# Antibody contacts on a CinA C-terminal domain protein

A surface made largely of loops, with acids and arginines set beside prolines, poses an awkward chemical problem. A binder must replace the water around any polar group it buries, while fitting closely against rings that cannot donate a hydrogen bond. Here that surface belongs to a CinA C-terminal domain-containing protein from Pseudomonadota, and the binder is an antibody Fv. All structures are computed, and every change in binding reflects a model's assessment of the predicted interface rather than a measurement.

Target sequence: MPDLAFVPGDGNPVTPLERRVIATLAGQGLTVATAESCTAGLIAARLAEVPGSSRVLDRGWIVYANQGKCDELGVSPRVLEQHGAVSRAVVEAMALGALHKSRVDRAVAVTGIAGPGGGAPGKPVGTVWLAVAEEPSPVRCFKLQLSGQRNANRWIASQWGLRLLLDPQGAGSVGP

Starting Fv: VH: QVQLVQSGAEVKKPGASVKVSCKASGYTFTTYKMHWVRQAPGQGLEWIGKINPNRGTAHFNQKFEDRATLTVDRSTSTVYMELSSLRSEDTAVYYCAKTSKSVLAYWGQGTTVTVSS VL: DIQMTQSPSSLSASVGDRVTITCRTSGNINNNLAWYQQKPGKAPKLLIYNANKLQDAVPSRFSGSGSGTDYTLTISSLQPEDFATYYCQHSTNGGATFGGGTKVEIK

Predicted structure:
């Protein structure tokens, strides 16, 4: 079911998270941008499914390779070398880069190891870092440890990205 | 180098409005929000709101939502803060401020607004 | 809304003293805290961000510590230029909240 995001006509009265994000942020006059590595545009794509999303979603970056993070979002090569792409320092820099380069009101960033491979000591498969940036708050960073298969992990990471866009302060801290 | 230069002191009567300017230089004006903070005599700092200079959209502390207006002139890199229906408790120094890495790091010199009969 | 309580409201100290100022919050703010110095007639100056990170060009005698709901600004050896009012600041809902301030007077 992770590969089947939506089933038309289920009749469920519960508003999808994407619709809540667009409605709330449009009502507040806020624009957003996304910076996505492991989710590869899934956060932006989910927002774009909502009619009227162009009032809120300004742009997104897919910065899958490390060089892309540097070139597009100004992530320091030294920070990448020192901490690796899946780290607090890199996801923070991705969120700030997106915020500043797009000139939006709020930016979310995500980088992680969706699997099945790519784990390392201290960063097992399913490790995901997210960040949300909105002036004048310091960038808030969140670490998840996900236990699903690759596409389930990518979907869940996108859920948290949407939650952070909706309520940057409500996600709580999950540590470094 | 980042500079924020504000307009001069104002004296107003209760019920009037005041409009304070903040001219920015030393950075790309539209990249960062402009924030406004005030300080009543002998009191602490109070955040008023912020404006996105790229879009011209503003957000306010709920206390000020009905009385405060923020606008921009991109051609002069200037933000304006207008506070209406002034009361004596609005007497304060009003600051504009800009962030560095999302934290308020650069401040204007302040504009004293005095509201008296 | 997160309430912030700064203490003490004022203190007097001698040059060379170690000075400690605290900021307590009504809920966990996860190091979302900054410290500012303000001298009479001047705008606030950022000293510390993210609870414990020193802003560029700020003297190393200033340091920040704490976590959760309790945060501290320390001046390890007070200098004559350090008499000022100090404010903590937390950001919520896209805005900012400042503590009530601590006035530091040099004997």
């Amino acid at each position: 079911m992770p590969d089947l995001a939506f089933v038309p006509g289920d009749g469920n009265p519960v508003t999808p998270l994407e619709r809540r994000v667009i409605a709330t942020l449009a009502g507040q006059g806020l624009t957003v941008a996304t910076a996505e590595s492991c989710t590869a545009g899934l956060i932006a794509a989910r927002l774009a499914e909502v009619p009227g999303s162009s009032r809120v979603l300004d742009r997104g970056w897919i910065v899958y390779a490390n060089q892309g993070k540097c070139d597009e979002l100004g992530v320091s090569p030294r920070v990448l070398e020192q901490h690796g792409a899946v780290s607090r320092a890199v996801v923070e820099a991705m969120a700030l880069g997106a915020l500043h380069k797009s000139r939006v009101d709020r930016a979310v960033a995500v980088t992680g190891i969706a699997g099945p491979g790519g784990g390392a000591p201290g960063k097992p498969v399913g490790t995901v870092w997210l960040a949300v940036a909105e002036e004048p708050s310091p960038v808030r960073c969140f670490k998840l440890q996900l236990s699903g298969q690759r596409n389930a992990n990518r979907w869940i990471a996108s859920q948290w990205g949407l939650r952070l866009l909706l309520d940057p302060q409500g996600a709580g801290s999950v540590g470094p | 180098q980042v500079q924020l230069v504000q307009s001069g002191a104002e004296v107003k009567k209760p019920g009037a409005s005041v409009k304070v300017s903040c001219k920015a230089s030393g950075y790309t004006f539209t990249t960062y929000k402009m924030h406004w903070v005030r300080q009543a005599p002998g009191q602490g700092l109070e955040w008023i709101g912020k404006i996105n200079p790229n879009r011209g959209t503003a957000h306010f502390n709920q206390k000020f939502e009905d009385r405060a207006t923020l606008t921009v002139d991109r051609s002069t890199s200037t933000v304006y803060m207008e506070l209406s229906s002034l009361r004596s408790e609005d007497t304060a120094v009003y600051y504009c401020a800009k962030t560095s890495k999302s934290v308020l790091a650069y401040w204007g010199q302040g504009t004293t607004v005095t509201v008296s009969s | 809304d997160i309430q912030m309580t700064q203490s003490p409201s004022s203190l007097s100290a001698s040059v060379g003293d170690r000075v400690t100022i605290t900021c307590r919050t009504s809920g966990n703010i996860n190091n979302n805290l900054a410290w500012y110095q303000q001298k009479p007639g001047k705008a606030p100056k950022l000293l510390i961000y993210n609870a414990n990170k020193l802003q560029d060009a700020v003297p190393s005698r200033f340091s920040g510590s704490g976590s959760g709901t309790d945060y501290t600004l320390t001046i390890s050896s007070l200098q004559p230029e350090d008499f000022a009012t100090y404010y903590c600041q937390h950001s919520t809902n896209g805005g900012a909240t400042f503590g009530g301030g601590t006035k530091v007077e040099i004997k």

HC and LC denote the antibody's heavy and light chains, each numbered sequentially as shown.

In the starting model, HC K33, H35, K50 and T99 gather around target E135. The neighboring target P136 lies against HC H35, T99 and L104 and LC S91. To one side, the first and second HC loops meet target R103; to the other, the LC reaches target P138 and S173.

## Around the target's E135 loop

The first variant combines T to N at HC position 31, S to G at HC position 102 and S to D at LC position 91. It is predicted to bind far worse than the start. Originally, HC T31 rests on target H100, HC S102 grazes the E135 loop, and LC S91 hydrogen-bonds to the backbone of target P136. Aspartate cannot replace a hydroxyl as a donor, which may matter, but the variant has no reliable pose and the mutations cannot be separated.

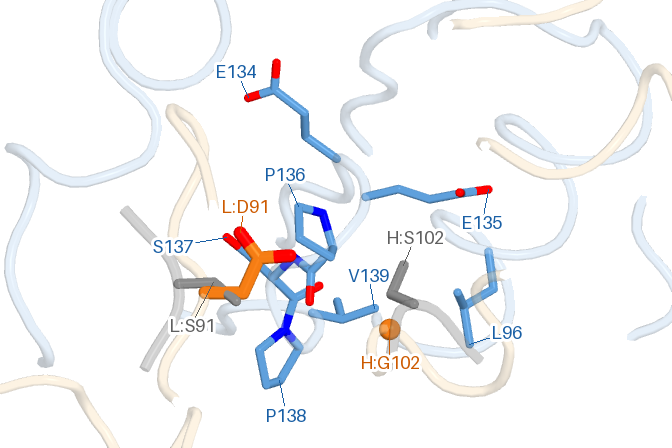
HC S102 to G and LC S91 to D are overlaid on the earlier pose near target E135 to P138, with old side chains gray, new ones orange and target residues blue. The close-ups each come from a single predicted structure, whose polar contacts are dashed; some don't hold up in repeat predictions, and the text doesn't count them.

Changing H to M at HC position 35 and N to L at LC position 32 is strongly disfavored by the calculation. The histidine hydrogen-bonds to target E135 and lies against P136, while the asparagine touches target P138. Methionine offers bulk without a polar partner for the carboxylate, a plausible cost.

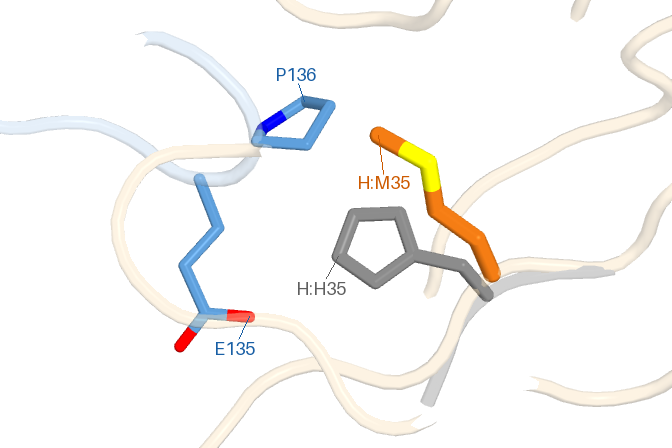
HC H35 to M is overlaid on the earlier pose beside target E135 and P136.

A variant with N to E at HC position 54 and A to V at LC position 96 is predicted to weaken binding greatly. HC N54 lies against target R103, where an acid would seem suitable. LC A96 only brushes target P136, and branched valine might crowd that spot, but the contacts do not settle the cause.

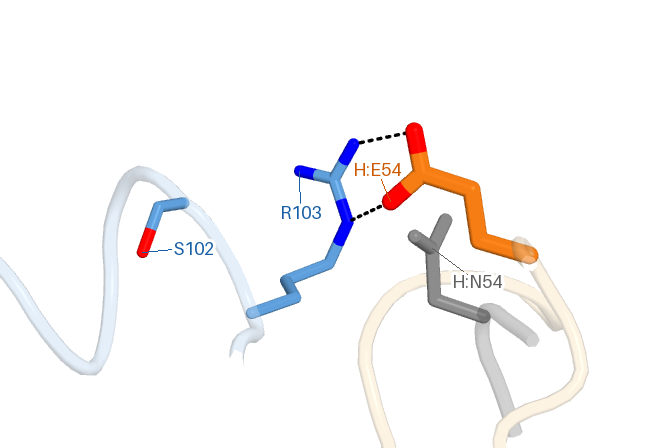
HC N54 to E is shown with target S102 and R103.

Pairing H to Y at HC position 35 with N to W at LC position 50 gives much poorer predicted binding. Tyrosine can donate a hydrogen bond, but may be too long to meet target E135 as histidine does. Tryptophan also adds considerable bulk where LC N50 merely skims target P138.

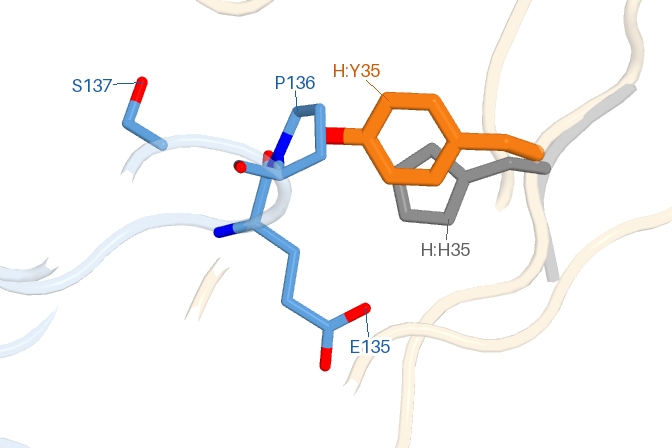
HC H35 to Y is superimposed on the earlier pose near target E135, P136 and S137.

## The flanks and the light-chain edge

The next variant carries K to S at HC position 50, N to L at LC position 30 and N to F at LC position 50. The calculation disfavors it heavily. HC K50 forms a salt bridge with target E134 and a hydrogen bond to the E135 backbone, both probably beyond serine's reach. The LC mutations also replace amides near target S173 and P138 with hydrophobic groups, so the lysine need not be the whole explanation.

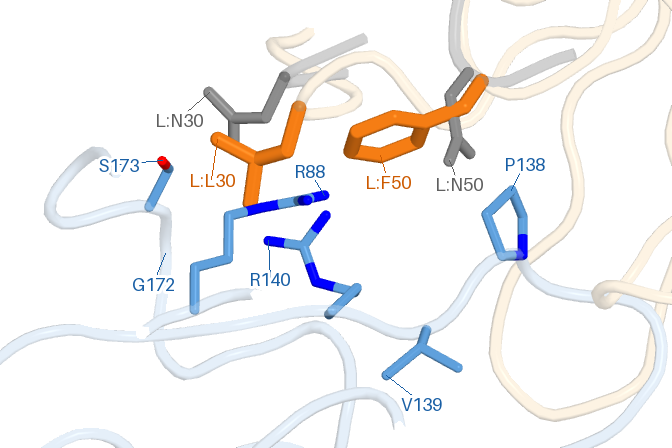
LC N50 to F and LC N30 to L are overlaid on the earlier pose near target P138, R140 and S173.

With T to L at HC position 30 and N to T at LC position 30, the Fv is predicted to bind much worse. HC T30 hydrogen-bonds to target R103, which a leucine side chain cannot do. Threonine's branching could separately disturb the fit of LC position 30 against target S173.

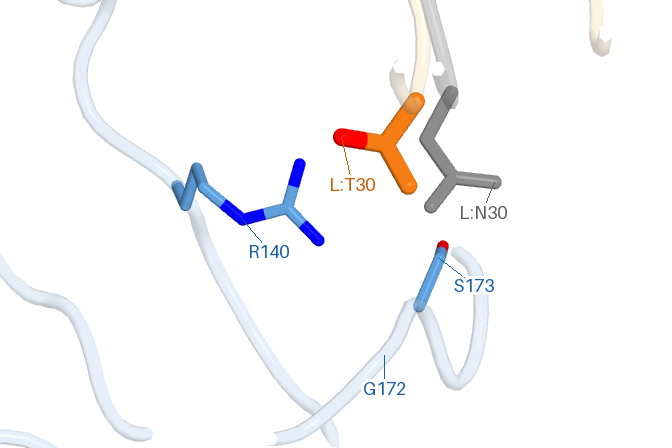
LC N30 to T is placed on the earlier pose beside target R140, G172 and S173.

Introducing N to Y at LC position 32 and G to K at LC position 95 is predicted to strengthen binding, and both mutations enter the best design so far. The tyrosine keeps the contact with target P138, extends to R140 and hydrogen-bonds to the C141 backbone. HC S102 also settles against target P138. An aromatic ring suits proline and the flat face of arginine, while LC K95, like the glycine, hardly meets target P136. The contacts thus point toward the tyrosine, although neither mutation is tested alone.

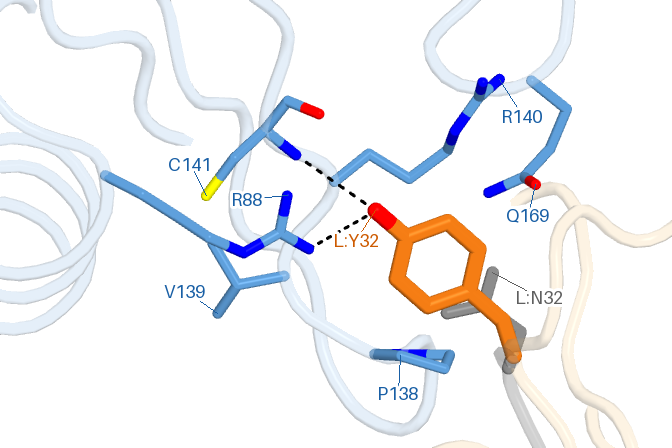
LC N32 to Y is shown with target P138, R140 and C141.

## Heavy-chain loops facing target R103 and E135

Mutating T to D at HC position 30 and H to Y at HC position 35 is predicted to weaken binding sharply relative to the best design so far. Aspartate might in principle replace the threonine's hydrogen bond to target R103. However, the histidine's bond to target E135 is again removed, and a similar result with a different companion mutation adds to the suspicion that tyrosine fits poorly here.

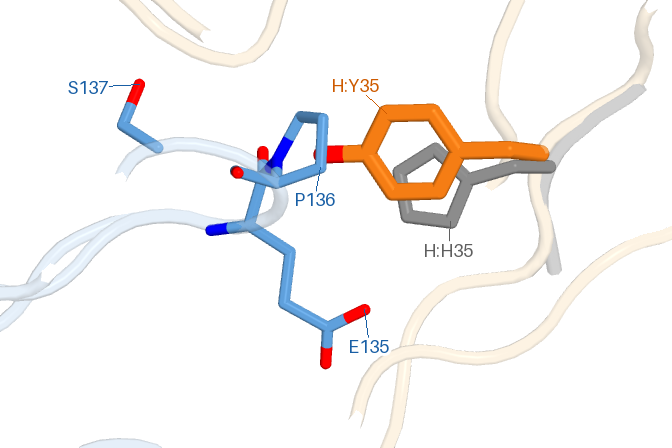
HC H35 to Y is overlaid on the earlier pose with target E135, P136 and S137.

The combination of N to D at HC position 54, R to K at HC position 55 and V to Y at HC position 103 leaves predicted binding about the same and is not kept. HC D54 gains a salt bridge to target R103, and HC Y103 meets target P138, which the valine no longer holds steadily. At HC position 55, arginine's contacts with target G29, T31 and D105 give way to a lysine salt bridge with target D58, close to the like-charged R59. Gains and losses may cancel. An acid at HC position 54 is evidently tolerable in this setting.

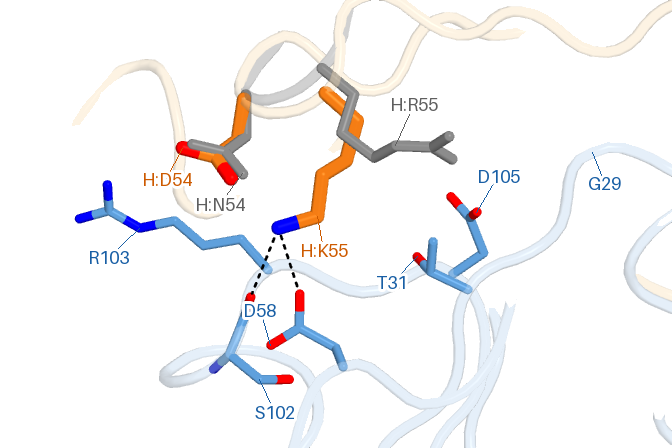
HC R55 to K and HC N54 to D appear among target G29, T31, D58, R103 and D105.

A variant bearing K to A at HC position 33 and G to A at LC position 94 is strongly disfavored by the calculation. HC K33 lies along target E135 and hydrogen-bonds to the V104 backbone, and alanine would leave much of that space empty. LC G94 bonds through its backbone to target S137, possibly in a conformation that a methyl group hinders.

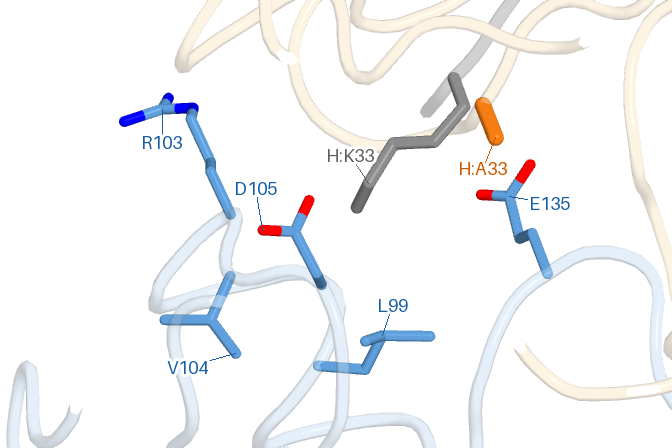
HC K33 to A is superimposed on the earlier pose near target V104, D105 and E135.

## The first loop of each chain

Changing T to L at HC position 28 and Y to R at LC position 32 is predicted to make binding far weaker. HC T28 has only a glancing contact with target R103, whereas LC Y32 engages target P138, R140 and C141. Arginine would bring a positive charge near target R140, so repulsion is a reasonable inference, though the model gives no dependable placement.

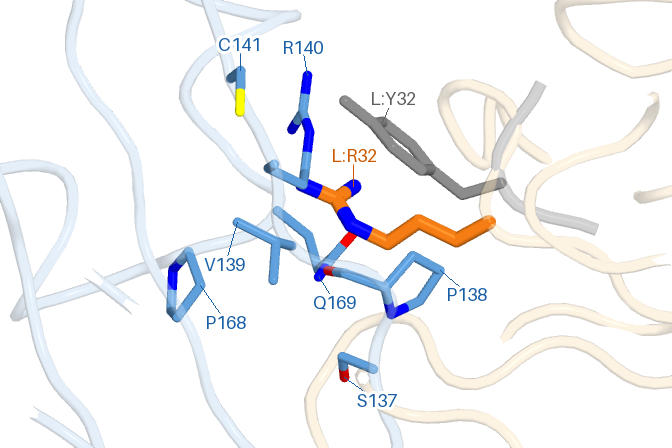
LC Y32 to R is overlaid on the earlier pose beside target P138, R140 and C141.

The variant with Y to S at HC position 32 and Y to D at LC position 32 is predicted to bind better and becomes the best design so far. HC position 32 trades packing against target H100 for a hydrogen bond to E135. LC D32 gives up target R140 and C141, stays against P138, and hydrogen-bonds to S137 and Q169. The LC S91 backbone also bonds to target Q169, while HC S102 loses its packing against target P138. Short polar groups seem able to repay the loss of aromatic surface, although each mutation's share is unknown.

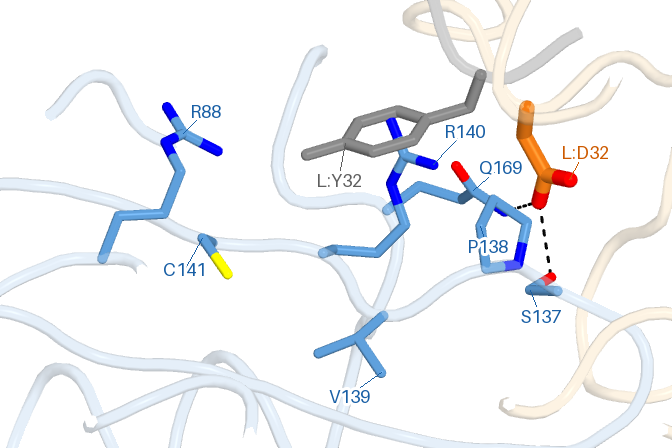
LC Y32 to D is shown with target S137, P138, R140 and Q169.

## Across the heavy-chain face

Combining K to Q at HC position 33 with K to R at HC position 50 greatly weakens predicted binding. Both lysines donate hydrogen bonds to the target backbone, HC K33 at V104 and HC K50 at E135. The replacements are also donors, and arginine keeps the charge, which suggests that reach and shape matter in this region.

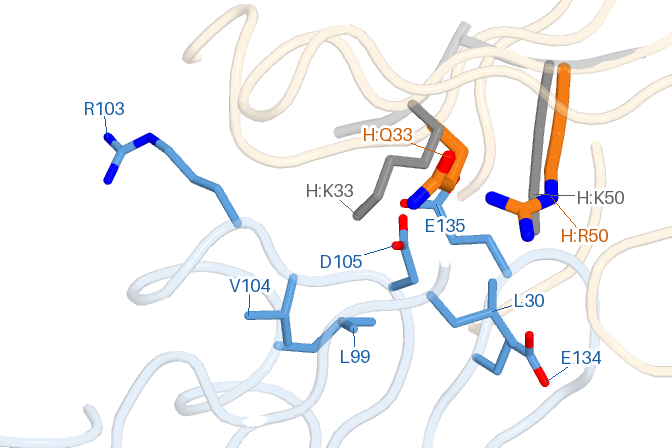
HC K33 to Q and HC K50 to R are placed on the earlier pose near target V104, D105, E134 and E135.

A variant with R to L at HC position 55, T to G at HC position 99 and S to G at HC position 102 is predicted to bind far worse. In the best design so far, HC R55 pairs with target D105, HC T99 hydrogen-bonds to target E135, and HC S102 bonds to the backbone of target E134, E135 and S137. The mutations strip away these polar side chains together, and the glycines may also loosen the third HC loop.

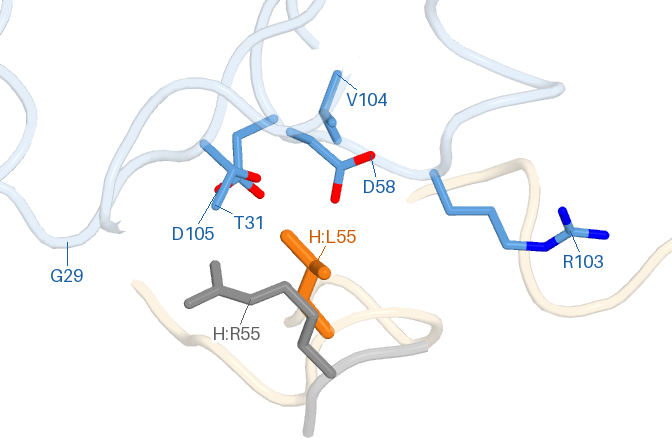
HC R55 to L is overlaid on the earlier pose near target T31, D58 and D105.

Together, K to W at HC position 33, N to Y at HC position 54 and D to N at LC position 32 are favored by the calculation, and all are carried forward. HC W33 loses the lysine's hydrogen bonds but lies against target D105 and E135, so positive charge is not required here. Broad packing may supply what alanine and glutamine cannot. HC Y54 keeps the contact with target R103, now with a ring suited to arginine. LC N32 retains the bonds to target S137 and Q169 and touches R140.

The surroundings shift too. HC T30 now bonds to target R103 through its backbone, HC N52 loses its bond to target D105, and HC R55 leaves target T31 to pair with D58, near R59. No single mutation can take the credit.

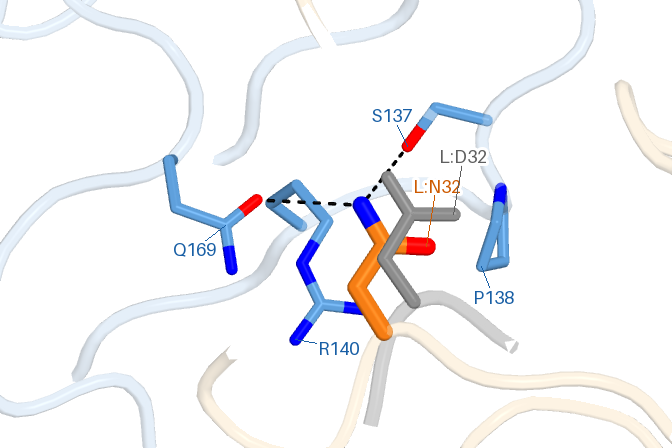
LC D32 to N appears with target S137, P138, R140 and Q169.

Introducing T to W at HC position 30 and S to Y at HC position 102 is predicted to weaken binding severely. The HC T30 backbone bonds to target R103, and HC S102 to the backbone of target S137. Both contacts need a close approach that large rings could obstruct.

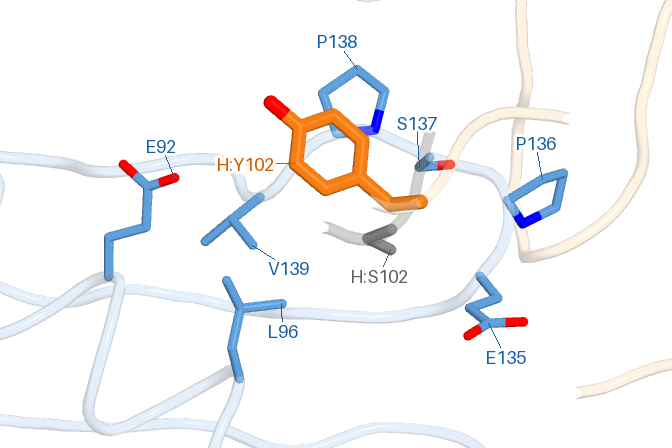
HC S102 to Y is shown near target L96 and E135 to V139.

## The whole interface

The best design overall is the variant that introduces HC W33 and Y54, and it is predicted to bind far better than the start, with a confidently modelled interface. It also carries HC S32 and LC K95, while LC position 32 has returned to asparagine.

Final Fv: VH: QVQLVQSGAEVKKPGASVKVSCKASGYTFTTSWMHWVRQAPGQGLEWIGKINPYRGTAHFNQKFEDRATLTVDRSTSTVYMELSSLRSEDTAVYYCAKTSKSVLAYWGQGTTVTVSS VL: DIQMTQSPSSLSASVGDRVTITCRTSGNINNNLAWYQQKPGKAPKLLIYNANKLQDAVPSRFSGSGSGTDYTLTISSLQPEDFATYYCQHSTNGKATFGGGTKVEIK

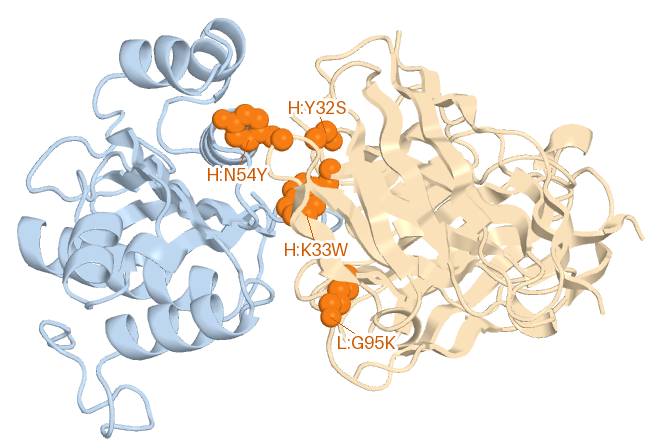
The final complex shows the target in pale blue and the binder in pale orange, with side chains that differ from the start as orange spheres.

The predictions favor a binder centered on target E135 to P138. Compact hydrogen-bond donors at HC S32, H35 and T99 surround the glutamate, while HC K50 and S102 bond to the loop's backbone. HC L104 and LC S91 cover target P136, and HC V103 covers P138.

Toward target R103 and D105, the favored arrangement has a long or broad side chain at HC position 33, tryptophan in the best design, supported by HC T30, N52, Y54 and R55. On the other flank, LC position 32 accepts tyrosine, aspartate or asparagine, all able to hydrogen-bond there, whereas variants with leucine or arginine are disfavored.

The calculations argue against replacing HC H35 or K50, stripping hydroxyls from HC T99 and S102, or enlarging small residues such as HC T30 and S102 and LC S91, G94 and A96. Because every variant combines mutations, these predicted preferences are firmer for the combinations than for any one position.